The binder covered a broad surface on the UDP-3-O-[3-hydroxymyristoyl] glucosamine N-acyltransferase non-repeat region domain-containing protein from a marine sediment metagenome. That surface took in one face of a helix and its neighboring loops, a proline-rich stretch, and a strand near the C terminus.

Target sequence: MEKSLRELAELVEGRIERDGSVKVKGVAKVEEAKKGEITLAISEKFLHKARQSQASAVIVPLGVKDFSKPVIQVKNPRLAFAQVLELFAPQPPRPSGIHWWSPFKSLSLFPKILEFYLPYSS

Starting minibinder, 89 residues: GYSLEEMFEILKELVERLAKEKEEDIYFYAALKYSEEYDREYGEFRVIFDDGSFLHIFLYKRRVTIYMNSDEAEKVAKKIKKEFKKLLQ

This is the structural model for those sequences.
Amino acid sequence: MEKSLRELAELVEGRIERDGSVKVKGVAKVEEAKKGEITLAISEKFLHKARQSQASAVIVPLGVKDFSKPVIQVKNPRLAFAQVLELFAPQPPRPSGIHWWSPFKSLSLFPKILEFYLPYSS
Amino acid sequence: GYSLEEMFEILKELVERLAKEKEEDIYFYAALKYSEEYDREYGEFRVIFDDGSFLHIFLYKRRVTIYMNSDEAEKVAKKIKKEFKKLLQ
Repeated sequence: MEKSLRELAELVEGRIERDGSVKVKGVAKVEEAKKGEITLAISEKFLHKARQSQASAVIVPLGVKDFSKPVIQVKNPRLAFAQVLELFAPQPPRPSGIHWWSPFKSLSLFPKILEFYLPYSS
Repeated sequence: GYSLEEMFEILKELVERLAKEKEEDIYFYAALKYSEEYDREYGEFRVIFDDGSFLHIFLYKRRVTIYMNSDEAEKVAKKIKKEFKKLLQ
């Protein structure tokens, strides 16, 4: 699945700075973001890392101006990232067995999975 | 034994607390949902940290699955597993 930055900005009710036609096919944490991925950066530390990354776009707080990459400026960046993540997220896994089809298997993102069973109720 | 609803409330408190120990300001979502495909209730939890690290948790009656995108999220998930299993003993 692939979305334009404009489509994502509409979803999260954010404002675009720079190229709204850039294509996004996945999400990643800031330190691992690659071309075609959108990431999140809130603090100055992570905004700095996002500028140095290969991310095609970044979700940022209101007030972040003149960023070197396409951005979506939003009031609640964590919520916006969650909305975008949900768009690319898998359906619930099968109640039995392990499910590996997750869209998190993008070029720079490989989701870690921890699975454990609960005691049988008596 | 615990119902799914009881386990959901226990896990909800645990996930939020352990995530906030890592990072004070987080995105946290928790809801009981129904899967028409599997004809089954399940719990769903999401945590997002400042750097885009996340936990996405699915709770079934007999199984928990946690999807994560970072080593730091994995550390939180391992604590959740340890404490949740202890609380259900």

The binder's fourth strand paired with the target backbone from K112 to F116, and its second helix covered target L114, F116 and L118. Its sheet lay against the target helix from R78 to E86 and presented aromatic rings to target P92, P93 and P95. All structures and outcomes here were computed, not measured. Each variant was built on the template, meaning the best design up to that point.

## Variant 1: F58Y, K61Q, T65V

With F58Y, K61Q and T65V, predicted association with the target was favored over the starting design. On strand 4, V65 gave up the threonine's hydrogen bond to target E115 but stayed against P93, a suitable neighbor for a small nonpolar group. Binder Y58 kept a ring on target P92 and P93, while loop residue 61 remained peripheral. No single edit could be credited, and all three entered the template.

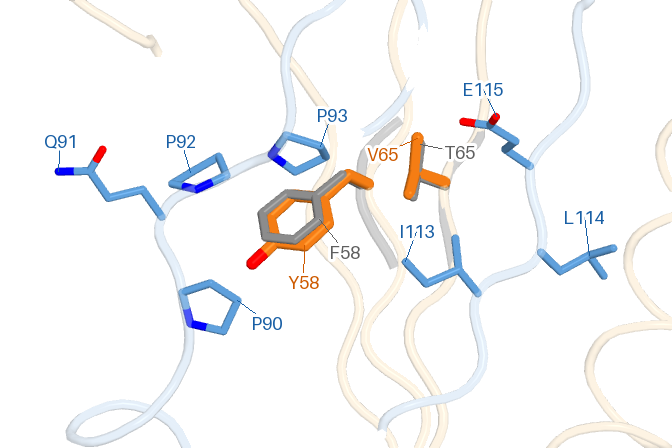
T65V and F58Y near target P92, P93 and E115, with old side chains in gray, new ones in orange and target residues in blue. Each close-up shows one of several predicted models, with close polar atoms joined by dashes; the discussion ignores those that don't recur across predictions.

## Variant 2: R40W

The predicted affinity for R40W was compromised. Both side chains reached from strand 2 to target P95, but with tryptophan present, binder Y38 lost target P93. The bulky ring may have disturbed its neighbor's fit, and R40 was retained.

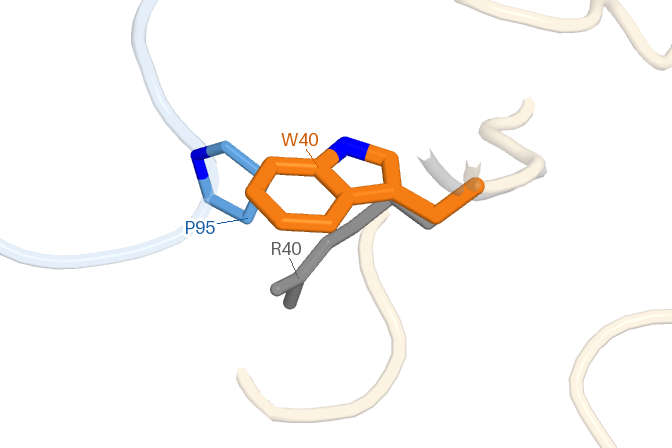
R40W beside target P95.

## Variant 3: Y29K

Y29K appeared to improve modelled binding and was carried forward. Neither residue at this strand 1 position touched the target consistently. Elsewhere, binder R46 and H56 settled against target E86 and L85, respectively, although binder E44 also approached the like-charged E86. Extra positive charge may have suited that acidic neighborhood, but no direct contact explained the gain.

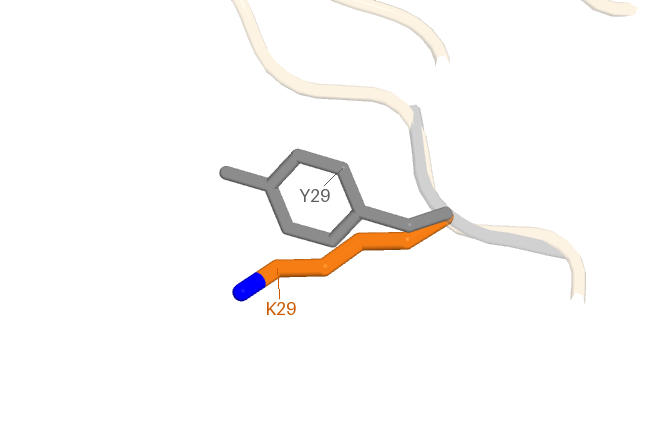
Y29K, with no target residue near enough to be drawn.

## Variant 4: Y38I, V64N, K81W

For the binder carrying Y38I, V64N and K81W, computed association was strongly disfavored relative to the template. Loop residue I38 kept target P95 but lost P93 and R94. Binder N64 preserved the strand pairing without valine's packing on target F116 and L118, and W81 in helix 2 exchanged target L114 for L118. A polar amide in that hydrophobic patch was one plausible cost among several.

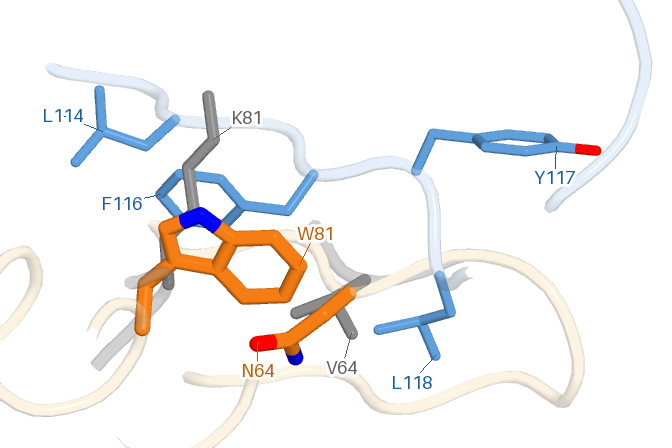
V64N and K81W near target L114, F116 and L118.

## Variant 5: Y2F

Predicted affinity for Y2F was essentially unaltered. This tyrosine near the binder's N terminus had only grazed target S121, and phenylalanine made no lasting contact, so little seemed to depend on the hydroxyl. The template kept Y2.

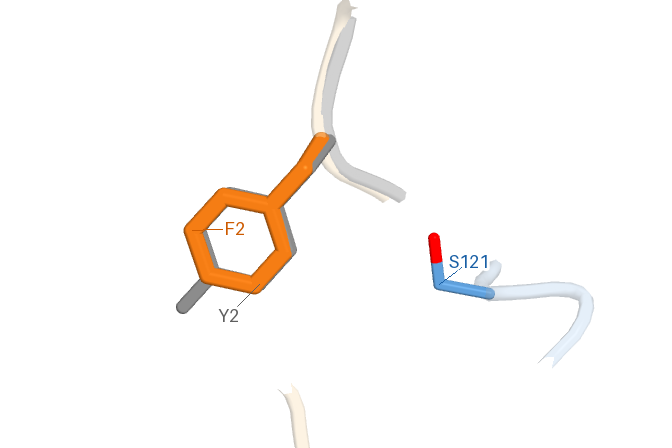
Y2F near target S121.

## Variant 6: Y42W, D51Q, V65W

Together, Y42W, D51Q and V65W appeared to impair modelled binding severely. On strand 2, W42 lost target P92. Loop residue Q51 traded a backbone hydrogen bond with target V30 for a bond to the backbone of I42, and binder W65 left target P93 for W100, W101 and E115. The new contacts apparently did not repay the losses, though the blame could not be divided.

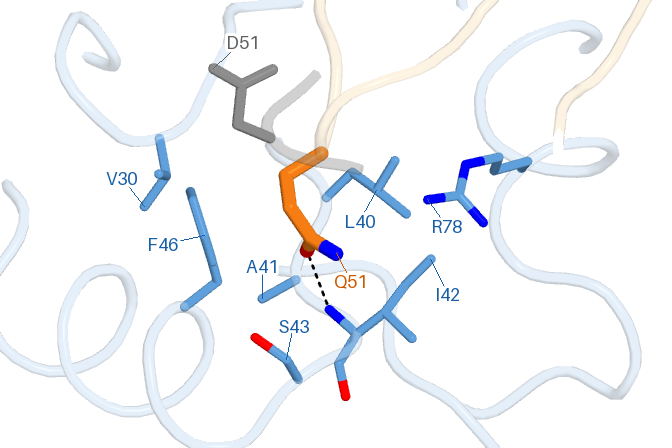
D51Q among target V30, I42, F46 and R78.

## Variant 7: G1S, V65R, Q89M

With G1S, V65R and Q89M, predicted association was heavily disfavored against the template. The two terminal positions only brushed the target before and after. Binder R65 formed a salt bridge with target E115 but left P93, and binder Y60 lost its hydrogen bond to that proline's backbone. As with tryptophan, a large residue at 65 was the suspect, although it was never tested alone.

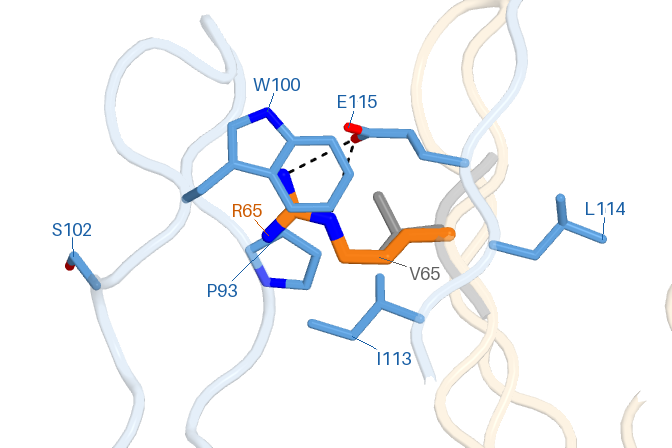
V65R near target P93, I113 and E115.

## Variant 8: F84I

Computed affinity for F84I was about the same, and F84 stayed. In helix 2, isoleucine held target F116 but no longer reached L118. New contacts from binder Y2, Q61 and L88 to target Y120 may have compensated.

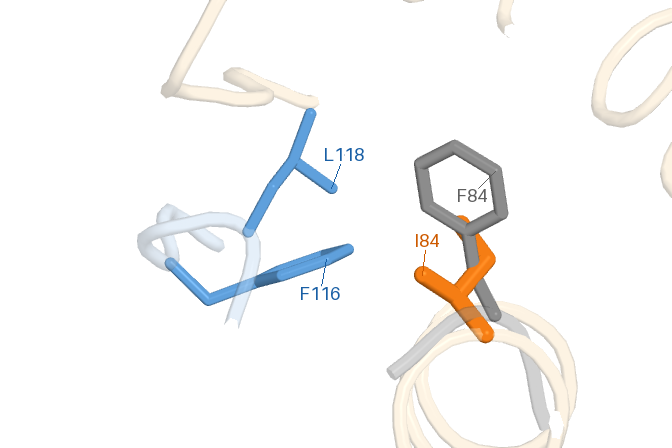
F84I beside target F116 and L118.

## Variant 9: F54D

F54D appeared to impair predicted binding greatly. From strand 3, the phenylalanine had rested on target L85 and F110, whereas aspartate reached only L85. Binder R46 also lost its salt bridge to target E86. This lone edit probably failed by replacing a ring with a carboxylate in a hydrophobic site, where shedding water is costly for a charge.

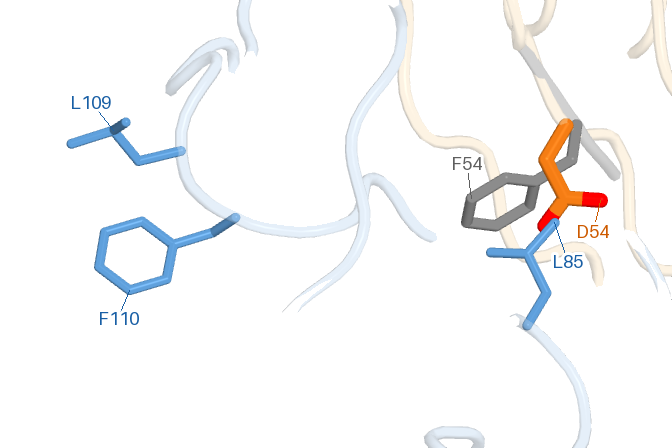
F54D near target L85, L109 and F110.

## Variant 10: I66L

For the binder carrying I66L, modelled association was on par with the template. Leucine kept the strand 4 hydrogen bond and packing with target L114 and added F116, but binder M68 lost its packing on target I113 and L114. The exchange looked even, and I66 remained.

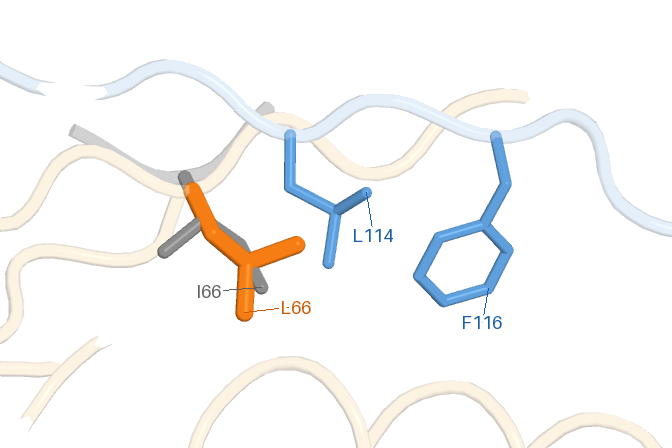
I66L beside target L114 and F116.

## Variant 11: G52V, H56F, Y60P

Predicted affinity for G52V, H56F and Y60P, all in strand 3, was badly compromised. Binder V52 gained target F46, and F56 added target A89 to L85 and F110. Binder P60, however, lost the tyrosine's hydrogen bond to target P93 and nearly all its contact from P93 to P95. Proline also lacks a backbone NH and fits strands poorly, making it the likeliest of the three causes.

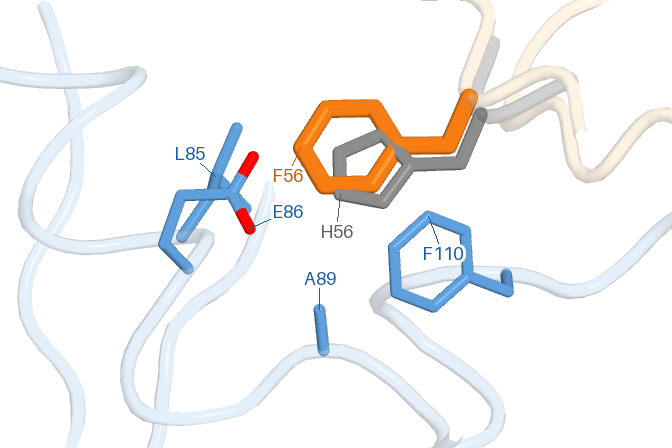
H56F among target L85, E86, A89 and F110.

## Variant 12: R46I

R46I appeared to improve computed binding and joined the template. On strand 2, isoleucine still lay against target E86 but could not form arginine's salt bridge. Binder K29, introduced earlier, now paired with E86, and binder I48 gained target R78. A β-branched residue may have suited the strand while the lysine took over the charge pairing.

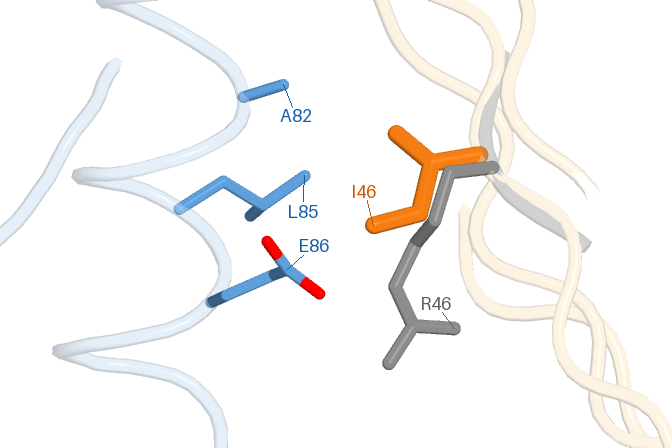
R46I facing target A82, L85 and E86.

## Variant 13: K85L

With K85L, predicted association was level with the template. Both side chains extended from helix 2 onto target F116, suggesting that lysine's aliphatic stem already supplied enough nonpolar contact. The edit was not kept.

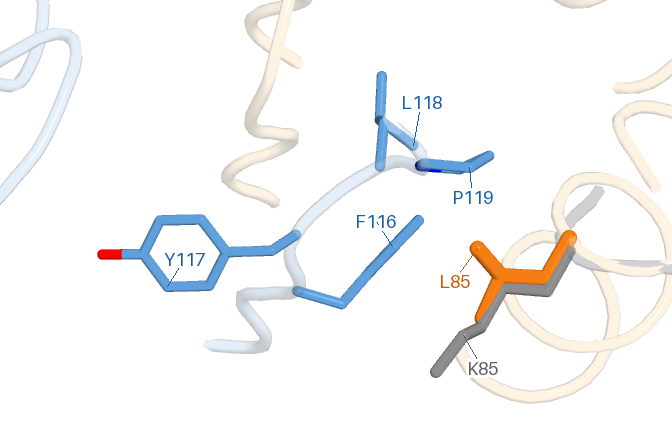
K85L near target F116 and L118.

## Variant 14: Y67K

Expected affinity for Y67K was effectively unchanged, and Y67 stayed. The strand 4 tyrosine had pressed on target P93 and I113, while lysine only skimmed K112 and I113. Either the ring contributed little, or new contacts, such as binder Y38 with target P92, offset its loss.

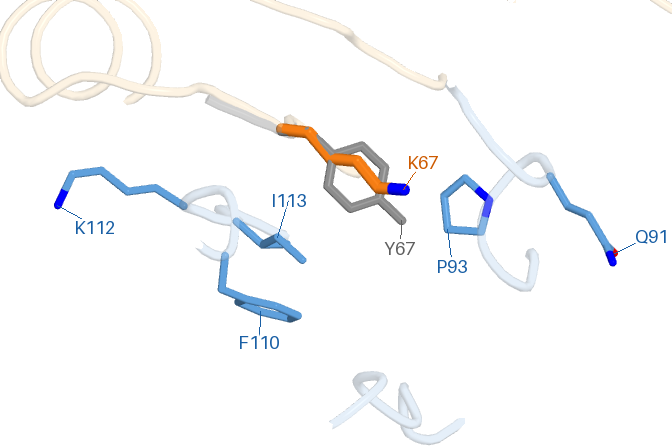
Y67K near target P93, K112 and I113.

## Variant 15: S53Q

S53Q appeared to have no real effect on modelled binding and was set aside. The longer strand 3 side chain lay against the target's K29, which serine had scarcely reached. Binder D50 and D51 lost their respective salt bridges to target R78 and K29, perhaps cancelling any benefit.

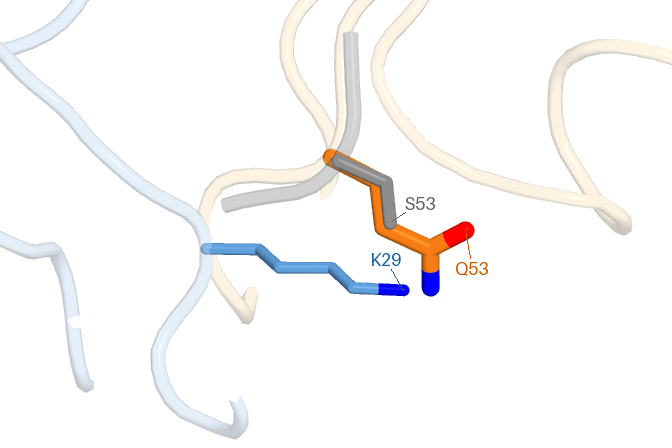
S53Q beside target K29.

## Variant 16: Y60N, R62I, V64F

For the binder carrying Y60N, R62I and V64F, predicted association was disfavored relative to the template. Binder N60 lost the tyrosine's hydrogen bond and packing along target P93 to P95. Loop residue I62 exchanged target Y120 for P95 and Y117, and binder F64 kept target F116 but lost L118. Backbone pairing survived at 62 and 64, which pointed to side-chain fit without singling out an edit.

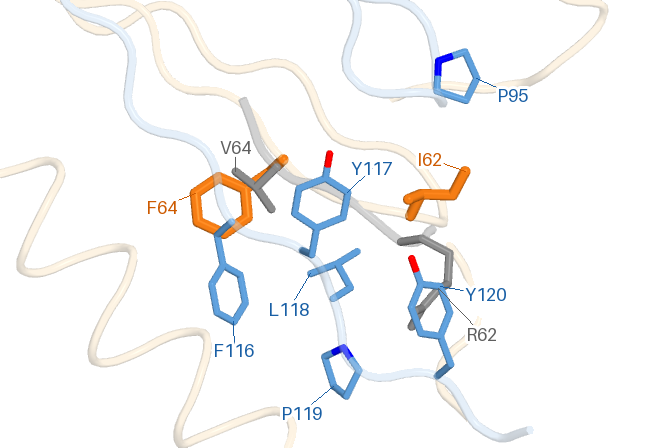
R62I and V64F near target P95, F116, Y117, L118 and Y120.

## What the predictions favored

The best design carried Y29K, R46I, F58Y, K61Q and T65V. It was predicted to bind far better than the start, with a confidently modelled interface.

Final sequence: GYSLEEMFEILKELVERLAKEKEEDIYFKAALKYSEEYDREYGEFIVIFDDGSFLHIYLYQRRVVIYMNSDEAEKVAKKIKKEFKKLLQ

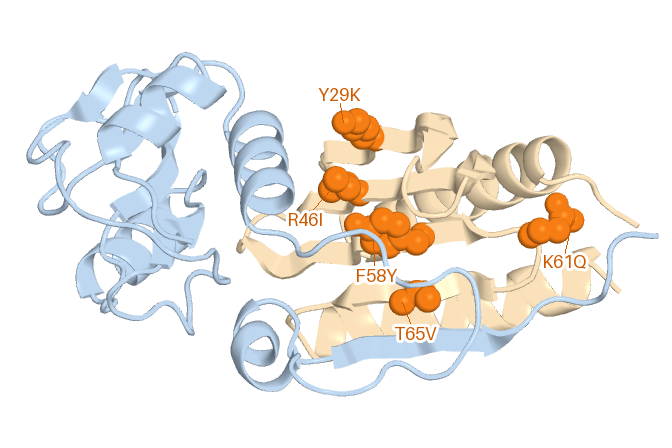
The final complex, with the target in pale blue, the binder in pale orange and side chains that differ from the start as orange spheres.

Along the target strand, the favored designs kept backbone pairing through binder positions 62, 64, 66 and 68, with nonpolar cover over target L114, F116 and L118. Moderate aliphatic residues suited this edge: valine at 64, and isoleucine or leucine at 66. Against the target prolines, the predictions favored tyrosines at binder 38, 42, 58 and 60 and a small valine at 65, though that evidence came from combined edits.

Single edits gave firmer guidance at the target helix. They favored a hydrophobic ring at binder 54, against target L85 and F110, and isoleucine at 46 with lysine at 29 available to pair with target E86. Binder positions 2, 53, 67, 84 and 85 tolerated the substitutions tried without benefit.

The predictions argued most directly against aspartate at binder 54 and tryptophan at 40. More tentatively, they argued against large side chains at 65, asparagine or phenylalanine at 64, and giving up the tyrosine at 60.